The target is a DUF2442 domain-containing protein from Rhodobacterales.

Target sequence: MNDQDPEIIYSKRTGSYLVDNERVEVLIYKSDTDPQWILEVVNRNGTSIVWDDAFINDDMAWRVFQDTVENEGIRAFLDEDDPRMTVH

Starting nanobody, numbered sequentially along the chain: QVQLQESGGGLVQAGGSLRLSCAASGSVSNADRMDWDRQAPGKQRELVATIYRDGDIKYADSVKGRFTISRDNAKNTVYLQMNSLKPEDTAVYYCNAKFRKNPHRYIYYWGQGTQVTVSS

Co-folded model of the target and the binder:
């Protein structure tokens, strides 16, 4: 038995979502040995944007994603050199 | 946009050497760290080597003394020199870069991967 081999648990919120008509993949997950959840968003180029802080539950991570979309839109998830980062 | 492109993979006999390259669009010198990872079929992705912005380097125990990571900032390229290759080094090798996006978030770029096959 290998209890040292953690499994990843995904929130039901994990999935594909549209932000300003552009698809992103939202990953909300934790290891089965760690009570805290990670928020990761993968943009259309496969770039991962990851929050430094972990969350006490998956609903808090989801709320932060929703707030980020509301406040920043798709620009929150673009590559650093995306032209949309420098033009408004 | 930052793009990472690996090259230098191939088929090699056990005991041989390969040098992988990871060419970046933009400046790899701005990354907080650059990693080489690998993934063999049916296995989890494994961190192989890391080079930090300050020049610190770390290796997985399984490759210490055989693999060397290095960086050429003028060419925007990170290298992995792999010596004394073993069949268990067979994997797809990925280059990765971590950048600070803002005080609360970081951005992680992934390469496409290059196949390394070590035959006995």
């Amino acid at each position: 038995m290998n209890d040292q081999d953690p499994e990843i648990i995904y929130s039901k919120r994990t999935g594909s979502y549209l932000v300003d008509n552009e698809r992103v993949e939202v990953l909300i997950y934790k290891s089965d040995t760690d009570p805290q959840w990670i928020l990761e968003v993968v943009n259309r180029n496969g770039t991962s944007i990851v929050w430094d802080d972990a969350f006490i539950n998956d609903d808090m991570a989801w709320r932060v994603f929703q707030d980020t979309v509301e406040n920043e839109g798709i620009r929150a998830f673009l590559d650093e050199d995306d032209p949309r980062m420098t033009v408004h | 946009q930052v793009q990472l492109q690996e090259s230098g993979g191939g088929l090699v006999q056990a005991g041989g050497s390969l040098r992988l390259s990871c060419a970046a669009s933009g400046s790899v010198s701005n990354a907080d760290r650059m990693d080489w990872d690998r993934q063999a079929p049916g296995k989890q992705r494994e961190l192989v080597a890391t080079i930090y912005r300050d020049g610190d380097i770390k290796y997985a125990d399984s490759v210490k003394g055989r693999f060397t990571i290095s960086r050429d900032n003028a060419k925007n390229t990170v290298y992995l020199q792999m010596n004394s290759l073993k069949p268990e080094d067979t994997a797809v090798y990925y280059c990765n870069a971590k950048f600070r996006k803002n005080p609360h978030r970081y951005i992680y770029y992934w390469g496409q991967g290059t196949q390394v096959t070590v035959s006995s």

Nothing here is measured: the structures are predictions, and every effect on binding is inferred from a computed assessment of the modelled interface.

The first step is R105S, in the binder's CDR3. R105 lies against I49 and W51 of the target and forms a salt bridge with E72. Predicted affinity decreases sharply, and the variant has no reliable placement on the target. Arginine offers both a long hydrocarbon stem and a charged tip, and serine probably replaces neither. The starting design remains the parent, the best design so far and the base for the next mutation.

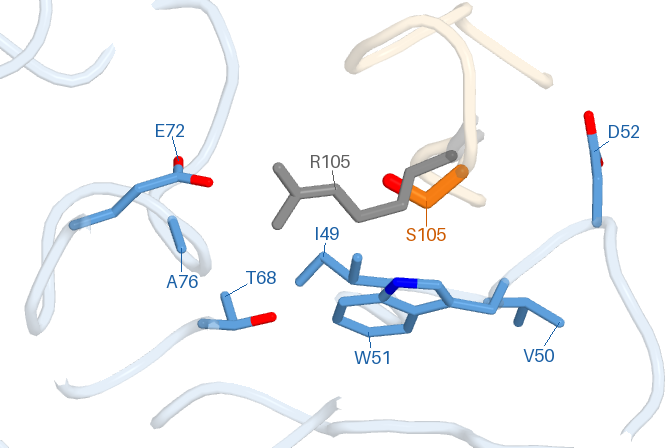
R105S near target I49, W51 and E72, with the old side chain gray, the new one orange and target residues blue. The close-ups each come from a single predicted structure, whose polar contacts are dashed; some don't hold up in repeat predictions, and the text doesn't count them.

Next is I107L, at a CDR3 residue that touches the target's E80. The calculation disfavors it, and the binding pose becomes uncertain. Leucine is the same size as isoleucine but branches farther from the backbone, so shape may matter here as well as hydrophobicity.

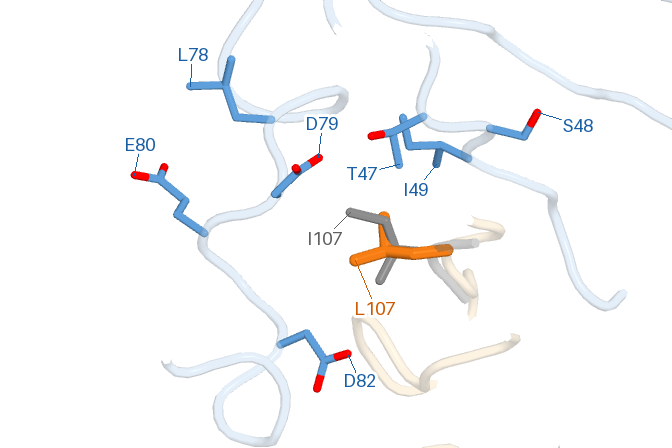
I107L beside target T47, I49 and E80.

H104T and R105W are tried together. Binder H104 makes a backbone-to-backbone hydrogen bond with target D52, while R105 contacts I49, W51 and E72. The pair is predicted to be very harmful, leaving no dependable pose. Tryptophan cannot form the salt bridge, which is a plausible cause, but this step cannot separate the two mutations.

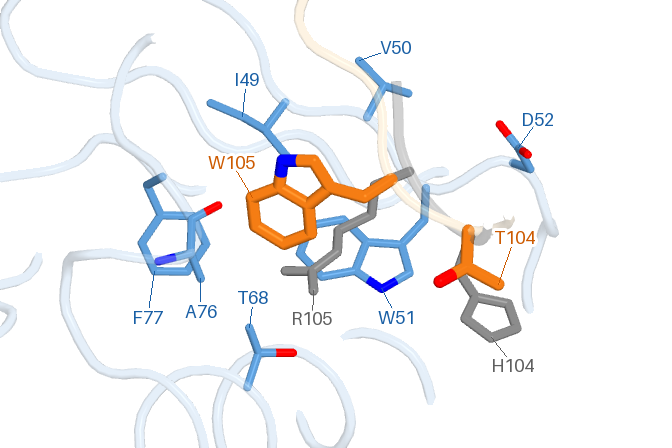
H104T and R105W laid onto the parent's pose, near target I49, W51 and D52.

R105L puts an aliphatic side chain where arginine meets the target's I49, W51 and E72. The calculation strongly disfavors it and cannot place the nanobody with confidence. A hydrophobic residue alone appears insufficient, which points to arginine's reach, its charge or both.

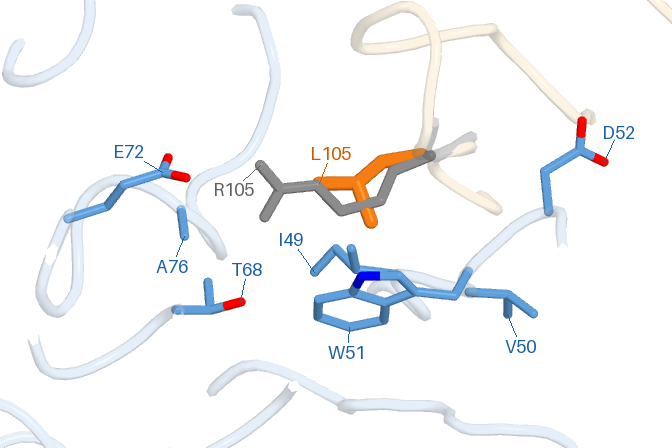
R105L with target I49, W51 and E72.

K101F changes a CDR3 lysine that rests against A76, in a target helix. Predicted affinity decreases, and no trustworthy pose emerges. A rigid ring may fit less easily than a flexible chain, and the mutation also removes a positive charge facing an acidic target.

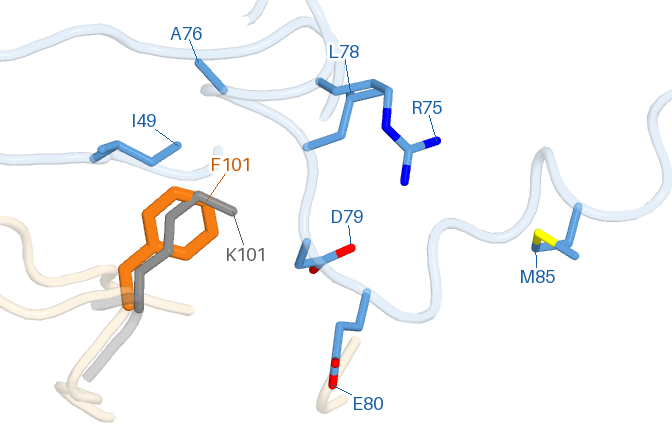
K101F near target A76, D79 and E80.

The next step combines I107M and Y108F. Binder I107 touches target E80, and the backbone of Y108 hydrogen-bonds to that of target S48. Together they are predicted to be harmful, and the complex is poorly defined. Either the loss of isoleucine's branch or the loss of tyrosine's hydroxyl could be responsible.

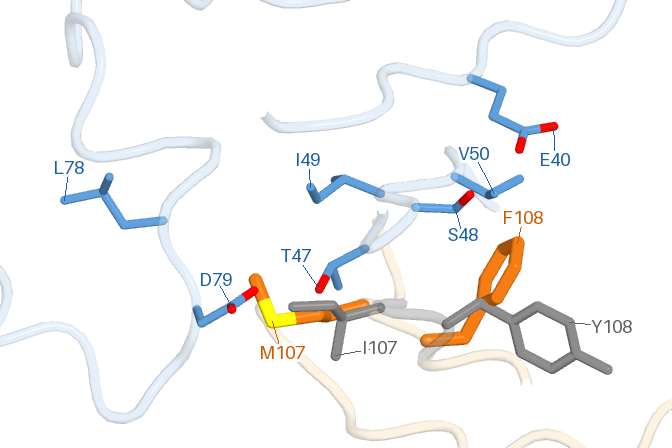
I107M and Y108F along target T47, S48, I49 and V50.

H104I comes with R105M, changing the binder's backbone partner of D52 and the arginine that reaches I49, W51 and E72. There is a large decrease in predicted affinity, with no settled pose. Methionine mimics arginine's stem without its charge, so the result is consistent with a need for the salt bridge, although H104I may contribute.

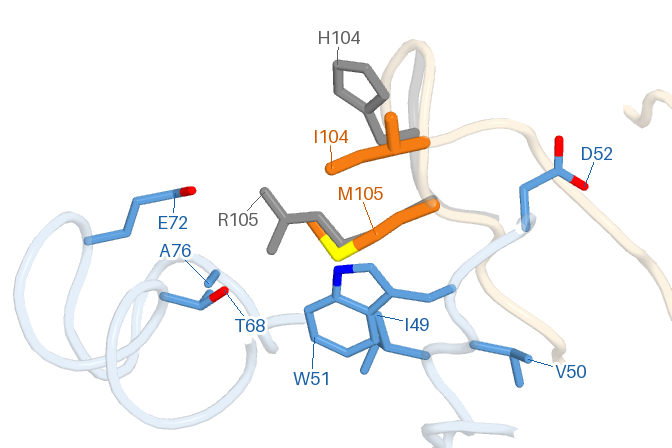
H104I and R105M near target W51, D52 and E72.

Y109L replaces a CDR3 tyrosine that lies against target T47 and D79 and hydrogen-bonds to the backbone of E80. This mutation is disfavored by the calculation. Leucine lacks the ring and the hydroxyl, but with no reliable model of the variant it is unclear whether either loss is the cause.

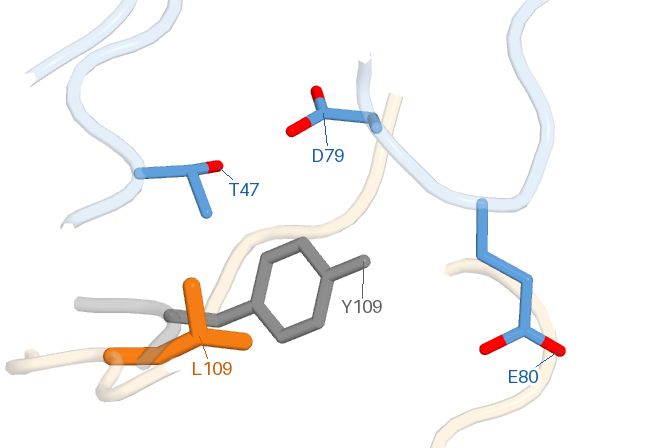
Y109L beside target T47, D79 and E80.

R100Y and R105G change two CDR3 arginines, which form salt bridges with target D52 and E72 respectively. Predicted affinity falls steeply, and the pose is again unresolved. Every variant lacking R105 has fared similarly, so this result says little about R100Y itself.

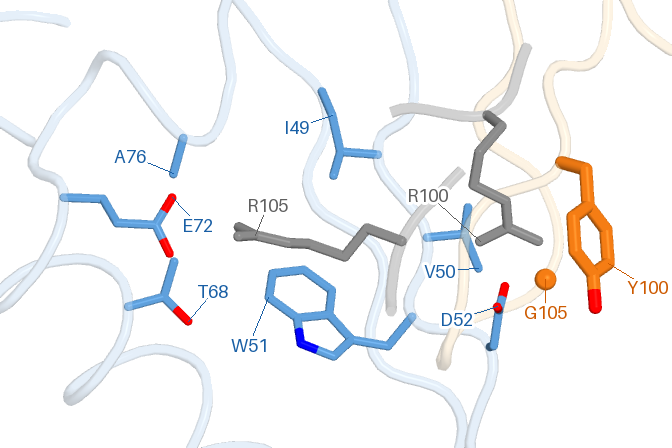
R100Y and R105G laid onto the parent's pose, near target W51, D52 and E72.

R33S is in CDR1, where the arginine has no consistent contact with the target. The mutation is predicted to be helpful, and this design becomes the parent. S33 makes no steady contact either. Elsewhere, the binder's framework residue Q44 now meets target I8 and hydrogen-bonds to its backbone, while binder Y106 shifts its side-chain contact from V50 to D52. The effect appears indirect, perhaps a small change in how the nanobody sits.

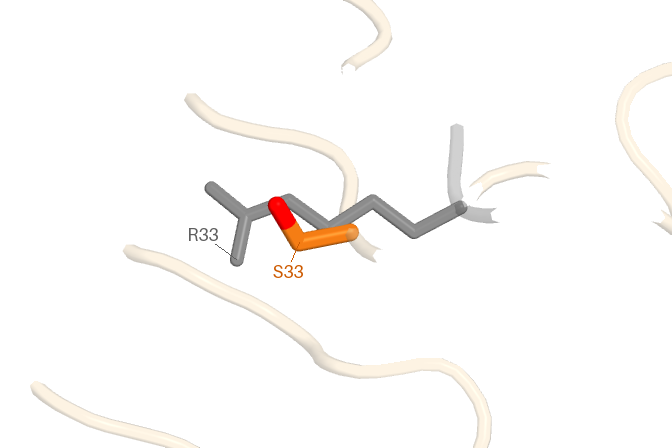
R33S, with no target residue close enough to be drawn.

Y109W enlarges the ring that, in the new parent, contacts target T47 and D79. Predicted affinity decreases. Tryptophan keeps T47 but loses D79, binder Q44 lets go of I8, and binder Q1 no longer rests against D81. The bulkier ring may disturb the fit well beyond its own site.

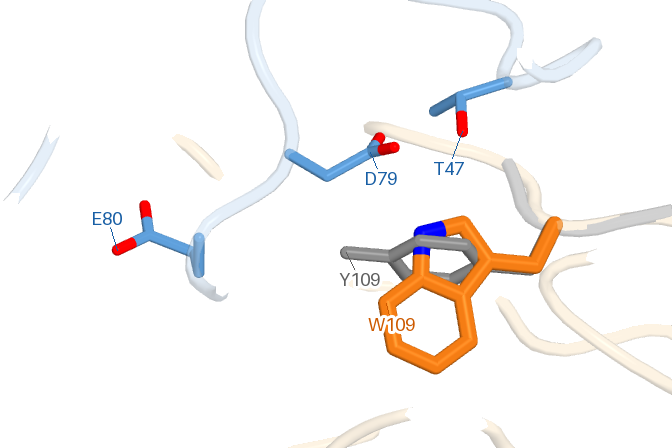
Y109W with target T47, D79 and E80.

Y108K changes a binder residue that pairs with the backbone of target S48 and lays its side chain against S48 and V50. The calculation favors it, and K108 is carried forward. Lysine keeps the backbone bond and the S48 contact but gives up V50. Its positive charge may suit the acidic surroundings, including target E40, though this model shows no new salt bridge.

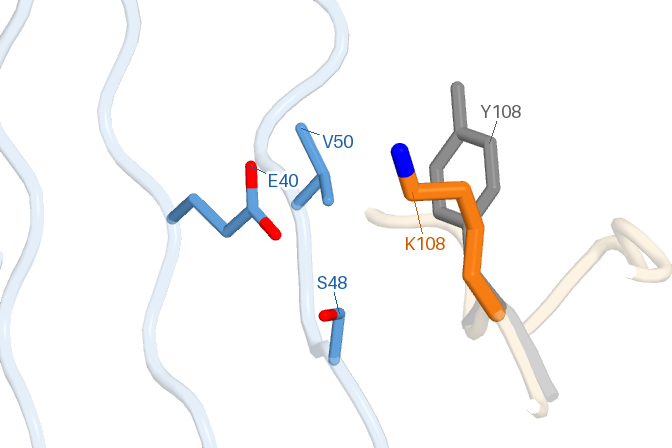
Y108K near target E40, S48 and V50.

I107V shortens a binder side chain that now contacts target T47, I49 and E80. The mutation is predicted to be harmless, but without a gain it is not kept. Valine only grazes T47, S48 and I49, while binder Q1 loses hydrogen bonds to D79 and D81, and Y109 loses D79. Valine and isoleucine both branch at the beta carbon, unlike leucine and methionine. That shape favors an extended backbone and may explain the pattern, although the parents differ.

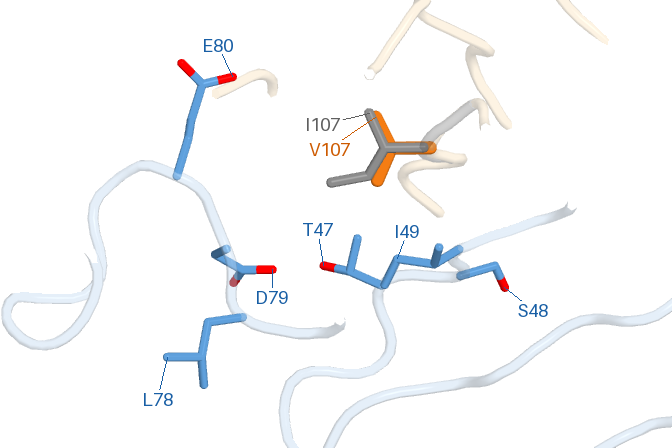
I107V beside target T47, S48 and I49.

R100S is tried alone, at the binder arginine that forms a salt bridge with target D52. Predicted affinity is essentially unchanged, and the parent keeps R100. Serine has no steady contact, and binder Q1 again loses its hydrogen bonds to D79 and D81. Salt bridges are not all equally valuable: this one may gain little over leaving both charges in water.

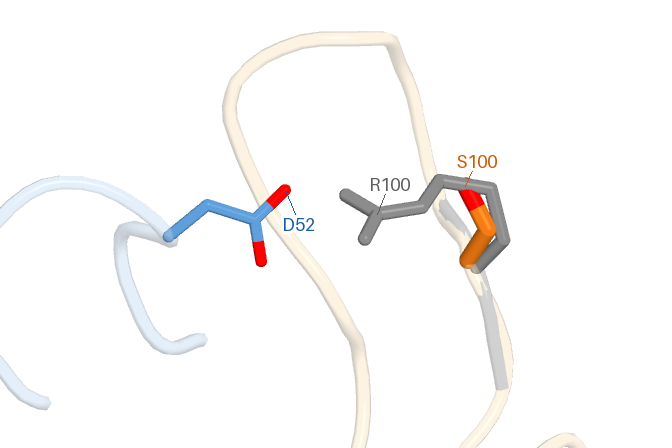
R100S with target D52.

H104T now comes with Y109I. Binder H104 pairs with the backbone of D52, while Y109 contacts T47 and D79 and hydrogen-bonds to the backbone of E80. Predicted affinity increases, and both mutations enter the parent. T104 preserves the backbone bond, whereas I109 only brushes T47. Binder K108 gains a salt bridge with E40 and Q1 gains contact with D79, but I107 loses I49 and W110 loses a hydrogen bond to S48. Threonine may suit the strand-like pairing, though this step alone cannot assign the credit.

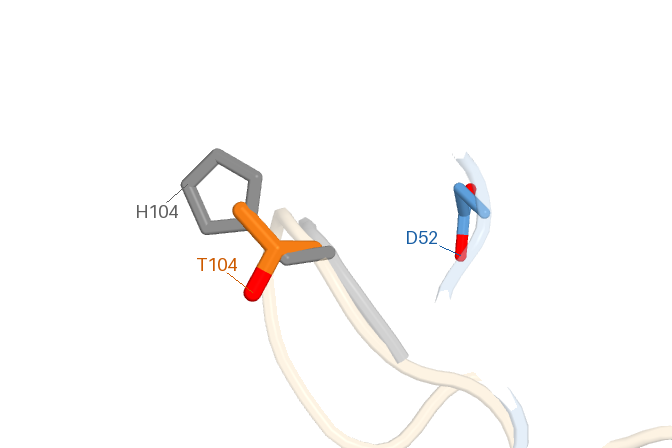
H104T next to target D52.

V28I adds a carbon to a CDR1 residue with no regular target contact. The calculation is indifferent, and the parent stays as it is. Isoleucine also makes no steady contact, so the extra bulk presumably has nothing on the target to act on.

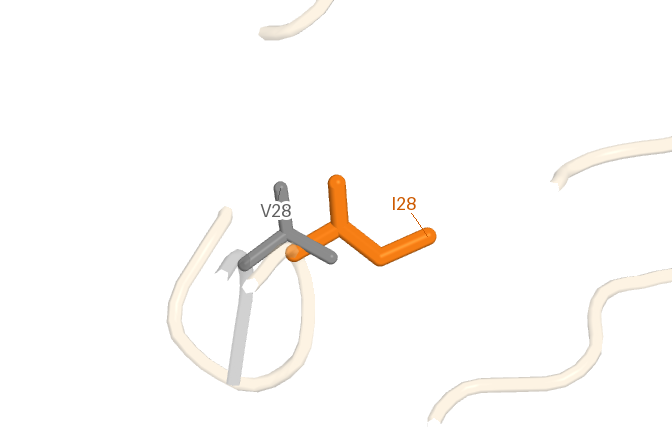
V28I, with no target residue near enough to be shown.

I109Y restores tyrosine where isoleucine only skims target T47. Predicted affinity holds about level, so the parent keeps I109. The ring contacts T47 and D79, binder I107 regains I49, W110 regains its hydrogen bond to S48, and Q1 rests against D81, but the salt bridge from K108 to E40 disappears. These arrangements seem to be an even trade. Since the two residues at 109 perform alike here, H104T is the likelier source of the earlier paired gain.

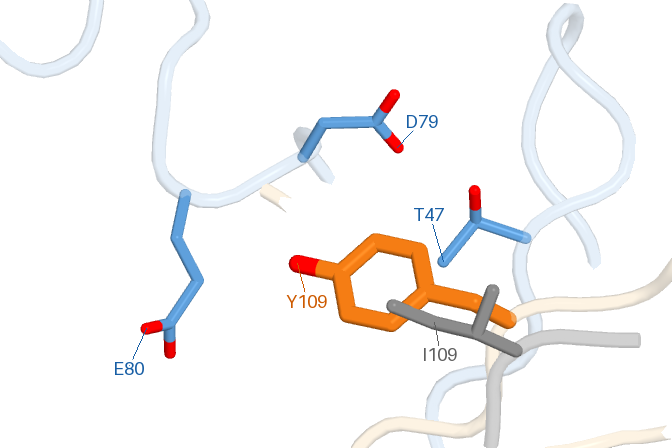
I109Y with target T47, D79 and E80.

D32L is combined with I109Y. Binder D32, in CDR1, has no steady target contact, and I109 lightly touches T47. The pair is favored by the calculation and gives the new parent. Y109 meets T47, and the contacts of I107 with I49, W110 with S48 and Q1 with D81 return. The K108 salt bridge and Q1's backbone hydrogen bond to D81 are lost. Because I109Y alone was neutral, D32L probably supplies the gain, yet L32 has no steady contact to explain it. Removing a negative charge may help against this acidic target, or CDR1 may settle differently.

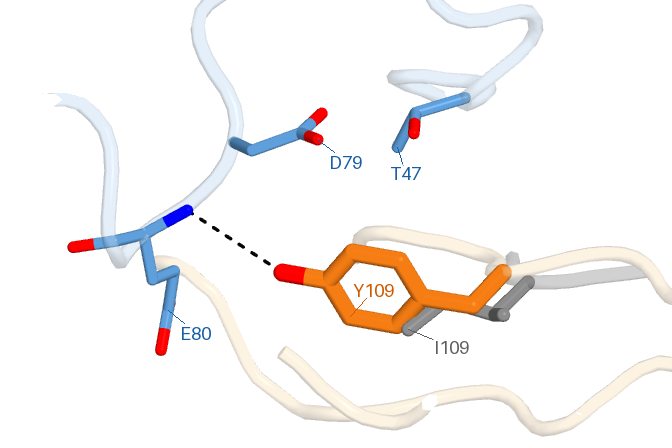
I109Y, from the variant that also carries D32L, near target T47, D79 and E80.

K108N changes the binder lysine that lies against target S48 and pairs with its backbone. The mutation is predicted to be very harmful, with no credible pose, and is dropped. Asparagine could in principle make the same backbone bond, but it is short and less suited to a strand. Lost charge is unlikely to be the whole reason, since uncharged tyrosine also supported a pose.

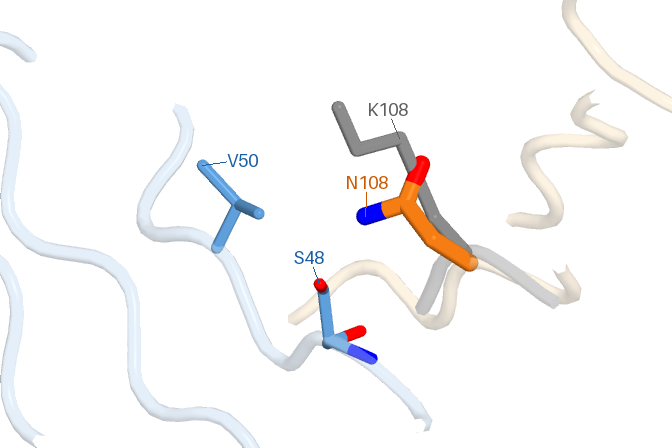
K108N laid onto the parent's pose, beside target S48 and V50.

The best design overall is the one from the D32L and I109Y step. Relative to the start it carries D32L, R33S, H104T and Y108K, with tyrosine back at 109. Its predicted affinity is much higher, and its interface is modelled with confidence.

Final sequence: QVQLQESGGGLVQAGGSLRLSCAASGSVSNALSMDWDRQAPGKQRELVATIYRDGDIKYADSVKGRFTISRDNAKNTVYLQMNSLKPEDTAVYYCNAKFRKNPTRYIKYWGQGTQVTVSS

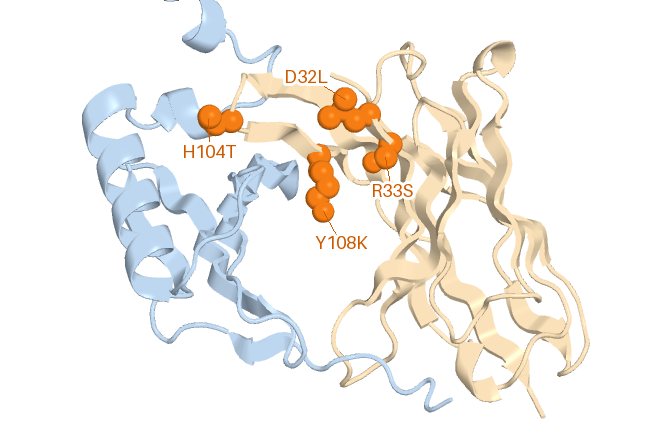
The final complex, with the target pale blue, the binder pale orange and side chains that differ from the start as orange spheres.

The predictions favor a CDR3 that runs along the target's strand, with binder residues 104, 106 and 108 pairing backbone to backbone with D52, V50 and S48. Side chains compatible with a strand appear to suit this stretch: threonine at 104, isoleucine or valine at 107, and lysine at 108. Tyrosine at 106, never varied, covers V50 and D52. The clearest side-chain preference is arginine at 105, which lies across target I49, V50 and W51 and ends in a salt bridge with E72.

Around this core, the calculation prefers lysine to phenylalanine at binder position 101 and accepts tyrosine or isoleucine at 109, beside target T47. The salt bridge from R100 to D52 appears dispensable. Framework residues Q1, Q44 and W110 add contacts with target D81, I8 and S48, while binder E46 sits close to the like charge of target D5, a possible liability left untested. In CDR1, leucine at 32 and serine at 33 are favored without steady target contact.

The changes to avoid, on these predictions, are replacing R105, putting asparagine at 108, and introducing phenylalanine at 101, leucine at 107, or leucine or tryptophan at 109.